# Fitting a nanobody to the loops of a cupredoxin-like protein

A surface made mostly of loops poses a mixed chemical problem. At this site, leucine, methionine and proline offered nonpolar patches to cover, while an aspartate, a threonine and two histidines lay among them. A binder had to bury the greasy parts without leaving the polar groups short of hydrogen-bond partners.

The target was an EfeO-type cupredoxin-like domain-containing protein from Corynebacterium, possibly just one domain of it, and the binder was a 115-residue nanobody. All structures and binding outcomes here were computed, and none was measured.

Target sequence: MDKQIQNFTWALFGLAMAAVLTIAAQHVAPQLLMAEQQPAQVHQAQAGNTVQVRIEGLRFVPDVIEAAPGQQLDIELHNTGDMTHDLVLGSKRTALLHPGQRDHISVTVDRSMQGWCSLPGHRQQGMVLDIRMR

Starting nanobody: QVQLQESGGGLVQAGGSLRLSCAVSGISSPVNEVYWYRQAPGKQRELVAIISRSGSAFYADSAKGRFTISRDNTKNTVYLQMDNLKPEDTAVYYCNAVYKRDFYWGQGTQVTVSS

Predicted structure:
Amino acid sequence: MDKQIQNFTWALFGLAMAAVLTIAAQHVAPQLLMAEQQPAQVHQAQAGNTVQVRIEGLRFVPDVIEAAPGQQLDIELHNTGDMTHDLVLGSKRTALLHPGQRDHISVTVDRSMQGWCSLPGHRQQGMVLDIRMR
Amino acid sequence: QVQLQESGGGLVQAGGSLRLSCAVSGISSPVNEVYWYRQAPGKQRELVAIISRSGSAFYADSAKGRFTISRDNTKNTVYLQMDNLKPEDTAVYYCNAVYKRDFYWGQGTQVTVSS
Repeated sequence: MDKQIQNFTWALFGLAMAAVLTIAAQHVAPQLLMAEQQPAQVHQAQAGNTVQVRIEGLRFVPDVIEAAPGQQLDIELHNTGDMTHDLVLGSKRTALLHPGQRDHISVTVDRSMQGWCSLPGHRQQGMVLDIRMR
Repeated sequence: QVQLQESGGGLVQAGGSLRLSCAVSGISSPVNEVYWYRQAPGKQRELVAIISRSGSAFYADSAKGRFTISRDNTKNTVYLQMDNLKPEDTAVYYCNAVYKRDFYWGQGTQVTVSS
């Protein structure tokens, strides 16, 4: 009698805890992920067109570019910010860009890859550019 | 020749304050942005704060609300005011400046925060 009641009580507690964890995972985890993410700034790269990327603060804008497999991706990088930056992408990199300066970089998209600013600490602060092959 | 000299480090009790200075010499115009980094024993160097030529500031999360970066271009000096210091702020603090497309580093100043 008491052991069956205790087992039933533990089963109900276990089901309640599972429900709480499930509800939290469905409501809190997506919200935490969304709260930690900046809105993606996605650009669809067109063959033969140069993608315009500007730098603002410690961010590339857009910070996501979608491109087709085998596409030659041409990027014009414009530092519209107030600090020195560059872009490293695959085996390529731009010159260091002081405020107002521009450079061009071209890569062939053979996989999804991530570019970043090479100045110390900038990548760790989220200064990245995602190239998504689609 | 461009030279950076940090000063103002030392031993301080937790909750205390220090003001670091980064004096720049050998220049004919103000430096561009200036960084403060720190490196604790056994850890990688991490960014603390940045100040642009025009005075815009950026802070790493570990520094926000406690540290203030500022600059005086007439003295070619950048400051890091560090308030409410914690033992985990113990590190060598380095300044780094951008001048005419090159990076220049100081030799660092030790900050030690005792509990």

Residues are numbered sequentially along each chain, without an antibody numbering scheme.

At the start, the nanobody's CDR1 supplied E33, which lay against target M83 and hydrogen-bonded to T84, and Y35, which bonded to target H122. Framework residues Y37 and L47 met target P120 and Q125, respectively. In CDR2, S52 and S54 bonded to target D82, while I50 and F58 shared target L58. From CDR3, R101 reached target H98 and F103 reached target L119.

Each candidate added mutations to the reference, the best nanobody up to that point, and was compared with it.

## 1. S52N

S52N underperformed the starting reference in silico. The CDR2 serine had both hydrogen-bonded to target D82 and nestled against it. Asparagine kept a bond and added one to the D82 backbone, but lost the close packing. Despite new CDR3 contacts with target T84 and H98, the longer amide apparently fitted less well.

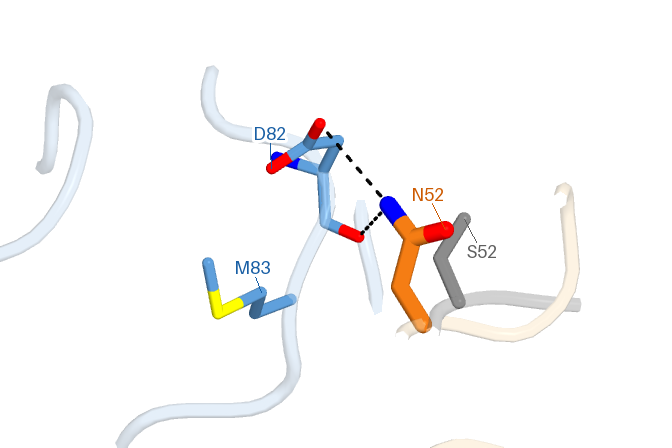
S52N near target D82 and M83, with the old side chain in gray, the new one in orange and target residues in blue. Each close-up shows one of several predicted models, with close polar atoms joined by dashes; the description keeps to bonds found in a majority of the models.

## 2. S56D/F103V

With S56D/F103V, predicted affinity was essentially unchanged, and the reference stayed. In CDR2, S56 had only grazed target D82, and aspartate made no lasting contact. In CDR3, the shorter valine gave up the phenylalanine's contact with target L119. Gains elsewhere, including a bond from the nanobody's S54 backbone to D82, may have offset the loss.

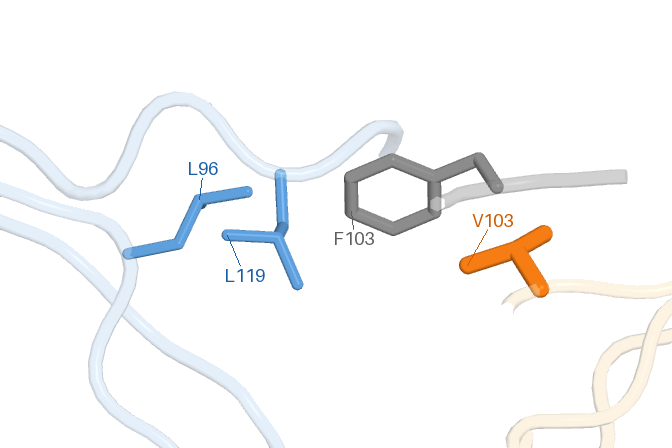
F103V beside target L96 and L119.

## 3. S52Y

S52Y made the nanobody far less likely to bind, by the model. No reliable bound structure emerged, so there were no new contacts to read. A plausible inference was that a bulky ring could not occupy the space where serine had met target D82.

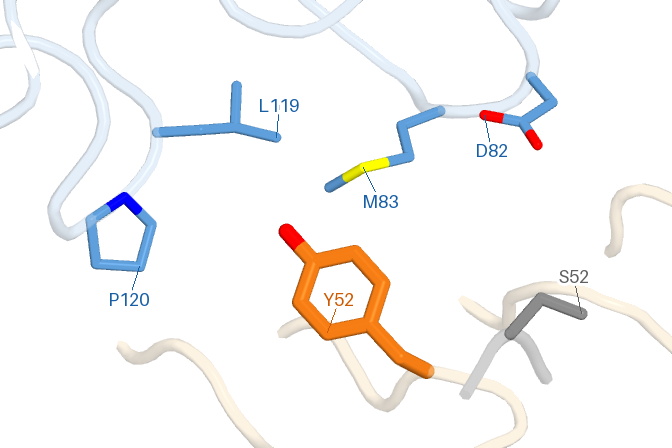
S52Y with target D82, M83, L119 and P120.

## 4. F103Q

Predicted affinity fell with F103Q. The glutamine left target L119 and settled against P120. A polar amide is a poor cover for either nonpolar side chain, which may have contributed. Losing L119 was an incomplete explanation, since the valine candidate had lost it at no net cost.

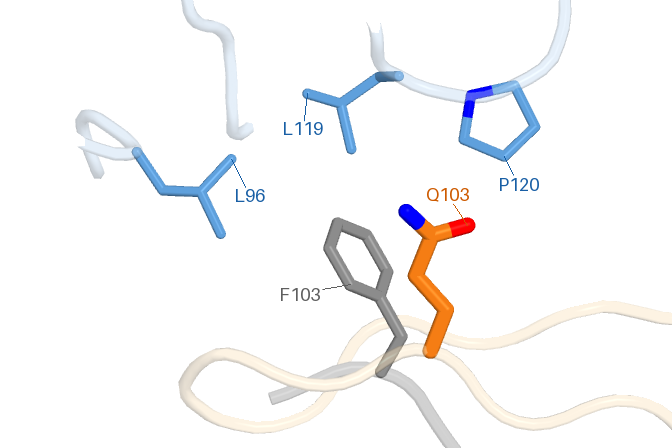
F103Q near target L96, L119 and P120.

## 5. E33V/S56Q

E33V/S56Q underperformed by a wide margin in silico, and the model could not place it with confidence. E33 had hydrogen-bonded to both the side chain and backbone of target T84, which a valine side chain cannot do. That made it the likelier culprit, as S56 had hardly met the target, but the two mutations were not separated.

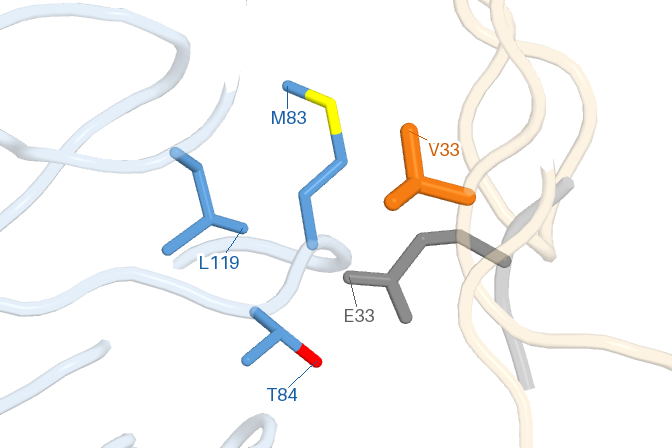
E33V alongside target M83, T84 and L119.

## 6. S54R/Y99G

S54R/Y99G outperformed the reference in silico and replaced it. In CDR2, arginine gave up the serine's bond to target D82 and found no steady partner. In CDR3, Y99 had made no lasting contact, and glycine only brushed target H98.

The gains appeared nearby: the nanobody's S52 met target M83, V98 met T84, and the K100 backbone bonded to H98. Removing the tyrosine might have let CDR3 settle differently, but neither mutation could be credited alone. Both were carried forward.

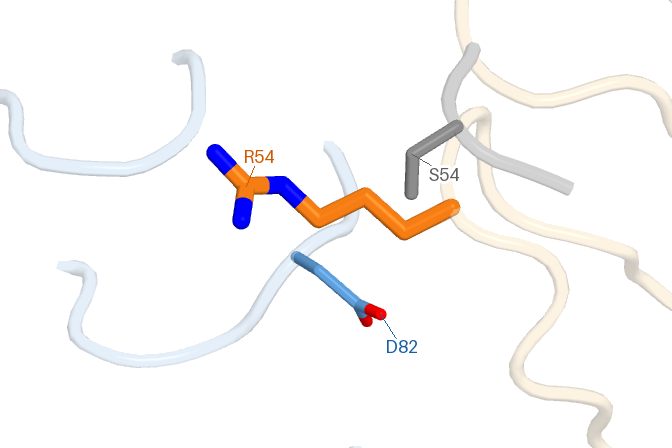
S54R near target D82.

## 7. S56G/F58L

For S56G/F58L, predicted affinity was much lower. In the new reference, S56 hydrogen-bonded to target D82, and glycine removed that hydroxyl. The nanobody's F58 had spanned target L58 and Q125, whereas leucine touched target L58 and M83. Its neighbor I50 also lost target L58, so polar and nonpolar contacts in CDR2 suffered together.

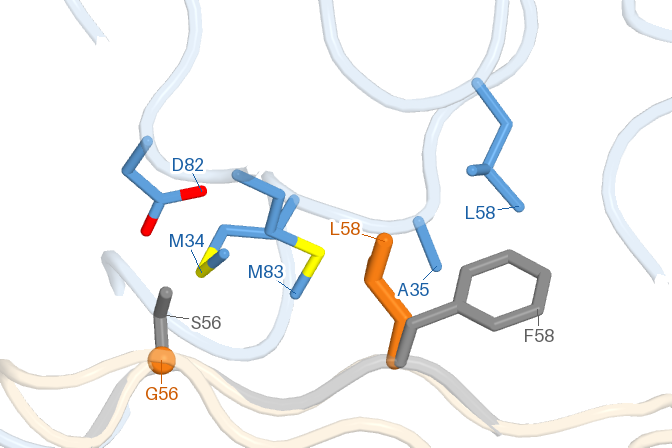
F58L and S56G with target L58, D82 and M83, the old binder laid onto the new pose.

## 8. I50E/K100Q

By the model, I50E/K100Q was much less likely to bind, and no dependable pose was found. I50 had rested against target L58 and M83, a greasy setting where burying a carboxylate would be costly. K100 had bonded to target H98 through its backbone, which glutamine retains. Suspicion therefore fell on I50E, though it was not tested alone.

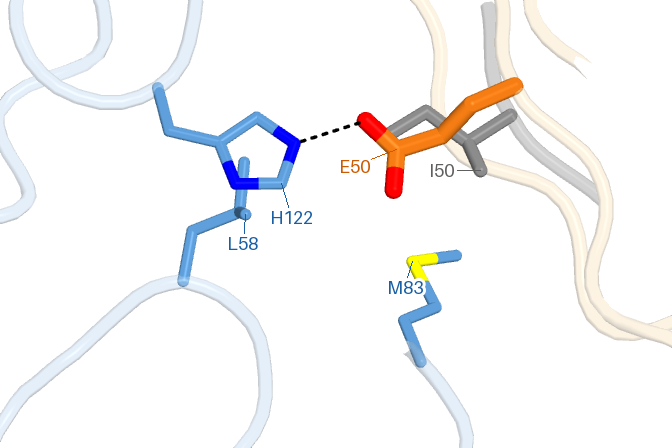
I50E among target L58, M83 and H122.

## 9. S52T/S56Y

S52T/S56Y underperformed in silico. Threonine preserved the bond to target D82 but lost the serine's contact with M83, and tyrosine traded the S56 bond to D82 for a glancing touch. The nanobody's I50 also lost target L58. A new salt bridge from R54 to D82 was evidently not enough to compensate.

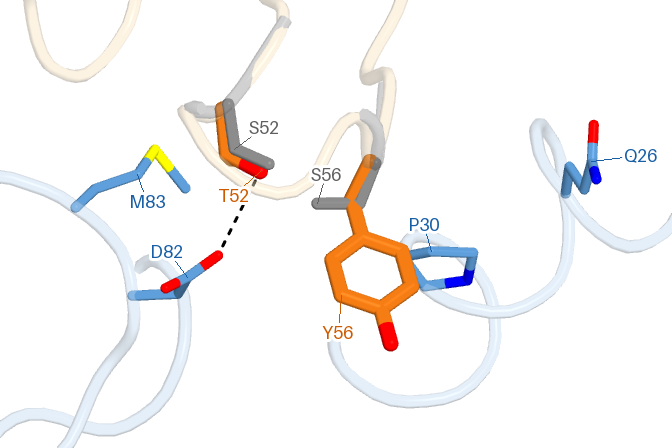
S52T and S56Y with target Q26, P30, D82 and M83, the old binder laid onto the new pose.

## 10. S56N/V98N

Predicted affinity dropped sharply with S56N/V98N. Locally, both looked reasonable: N56 still bonded to target D82, and N98 in CDR3 replaced the valine's packing against target T84 with a hydrogen bond. The losses lay elsewhere, as the nanobody's Y35 lost its bond to H122, F58 left Q125, and K100 released H98. Satisfying nearby polar groups seemed to have come at the expense of the wider fit.

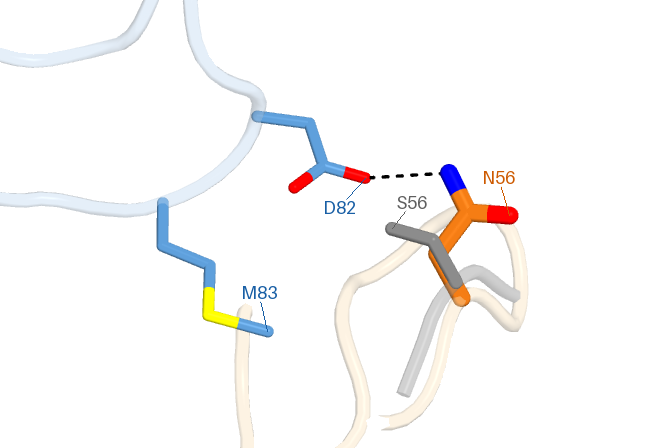
S56N next to target D82 and M83.

## 11. I50L/F103Y

I50L/F103Y heavily underperformed the reference in silico. Leucine has the same atoms as isoleucine but branches farther out, and it kept target M83 while losing target L58. Tyrosine moved from target L119 to P120, where the nanobody's W105 joined it, and S52 lost M83. Both mutations were conservative, and the blame could not be divided between them.

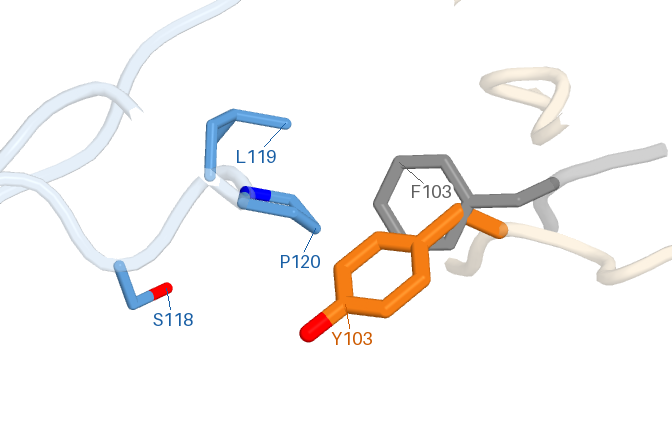
F103Y near target S118, L119 and P120.

## 12. F103W

F103W left the nanobody less likely to bind, by the model. Tryptophan kept target L119 and extended to P120, so lost contacts did not explain the result. Like glutamine and tyrosine before it, it reached the proline, hinting that this was an unhelpful direction for the side chain.

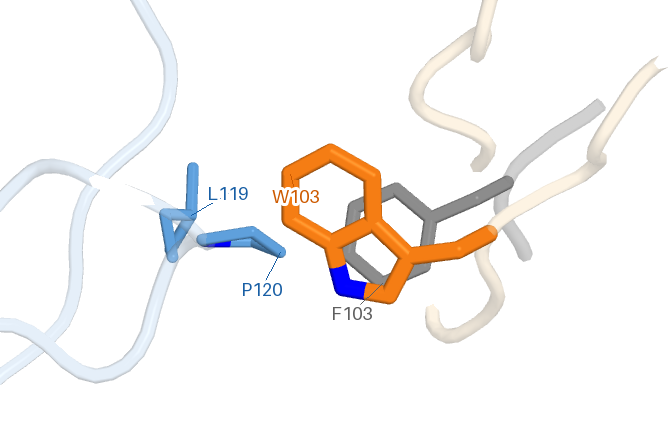
F103W beside target L119 and P120.

## 13. G99T

G99T raised predicted affinity and became the reference, with R54 retained. Threonine, like glycine, only skimmed target H98. The nanobody's L47 moved from target Q125 to G121, while V98 lost T84 and K100 lost its bond to H98. These contacts did not account for the gain. A beta-branched residue may have steadied CDR3, but that was conjecture.

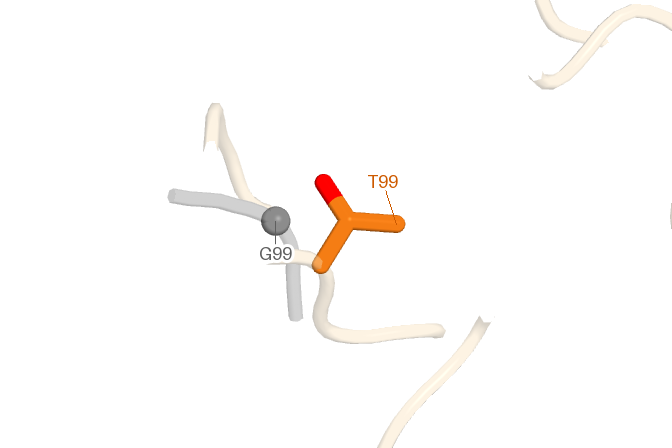
G99T, with no target residue close enough to be drawn.

## 14. A57T/T99G

A57T/T99G performed on a par with the reference in silico and was not kept. In CDR2, alanine had made no steady contact, and threonine just reached target M83. With glycine back at 99, the nanobody's L47 regained target Q125 and V98 regained T84. Either T57 offset the reversion or the preference at 99 was modest.

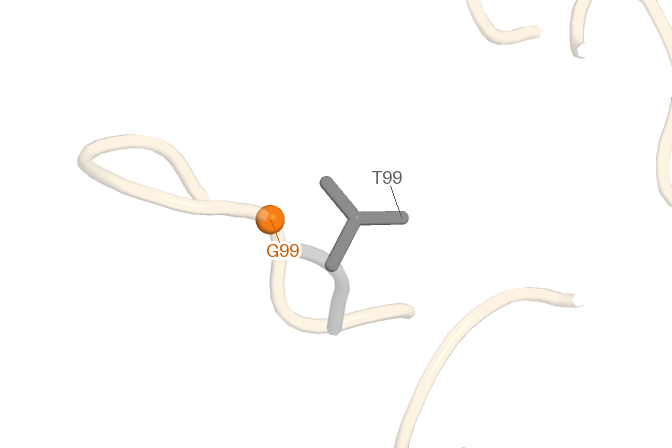
T99G, with no target residue near enough to appear.

## 15. F58Y

Predicted affinity was lower for F58Y. With one added hydroxyl, the ring kept target L58 but exchanged Q125 for G57 and M83. The nanobody's L47 picked up Q125, and S52 lost M83. The hydroxyl found no hydrogen bond on the target and appeared to pull the ring out of its favored position.

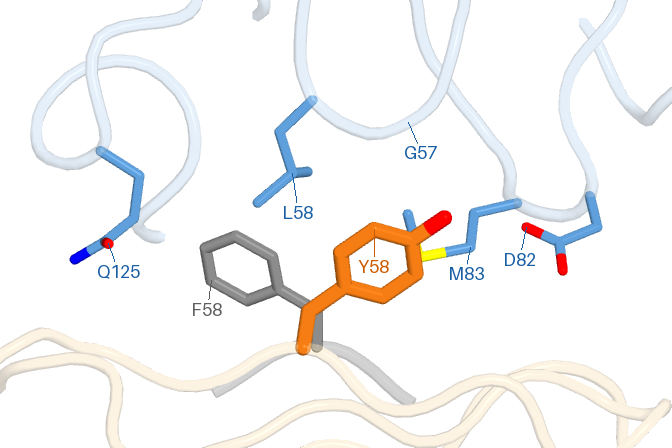
F58Y with target G57, L58, D82, M83 and Q125.

## 16. F58M/F103Y

F58M/F103Y was far less likely to bind, by the model, and the pose shifted. Methionine touched only target M83, abandoning target L58 and Q125. F103 had rested on target L96 in this reference, whereas tyrosine bonded to the backbone of target S118. CDR3 gained contacts, but the nanobody's I50 lost target L58 and S52 no longer sat snugly against D82. The disturbance to CDR2 probably outweighed the gains.

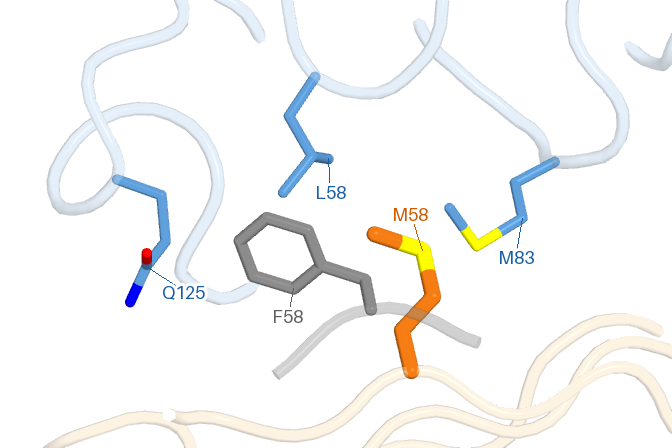
F58M near target L58, M83 and Q125.

## What this target wanted

The best design was candidate 13, which differed from the start by S54R/Y99T. Its predicted affinity was much higher than that of the starting nanobody, although the modelled interface was only moderately confident.

Final nanobody: QVQLQESGGGLVQAGGSLRLSCAVSGISSPVNEVYWYRQAPGKQRELVAIISRRGSAFYADSAKGRFTISRDNTKNTVYLQMDNLKPEDTAVYYCNAVTKRDFYWGQGTQVTVSS

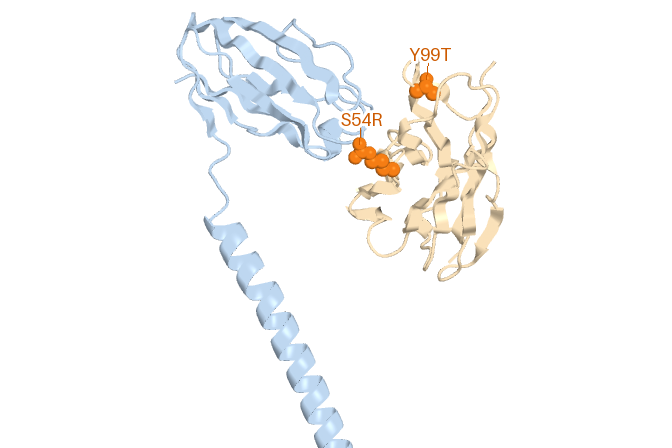
The final complex, with the target in pale blue, the nanobody in pale orange and side chains that differ from the start as orange spheres.

The predictions favored a polar core, with nanobody E33 bonded to target T84, Y35 to H122 and Y37 to the P120 backbone. The two tyrosines were never varied, so their importance was inferred from contacts alone. Target D82 was best served by small hydroxyl side chains, the serines at 52 and 56. Position 56 was only ever changed in pairs, and one pair containing aspartate was tolerated.

The nonpolar patch at target L58 and M83 favored isoleucine at nanobody position 50, with phenylalanine at 58 reaching across to Q125. Every replacement at 58 lost that reach and belonged to a candidate with lower predicted affinity. Phenylalanine also remained the choice at 103, near target L96 and L119, though valine was tolerated in one pair. The retained R54 and T99 made no firm target contact, so any benefit was probably indirect.

The predictions argued against larger side chains at 52, and against glutamine or tryptophan at 103. With less certainty, because they came in pairs, they also discouraged a charge at 50, a nonpolar residue at 33, asparagine at 98 and tyrosine at 103. Above all, they disfavored gaining a hydrogen bond or salt bridge at the cost of the close fit around target L58, D82 and M83.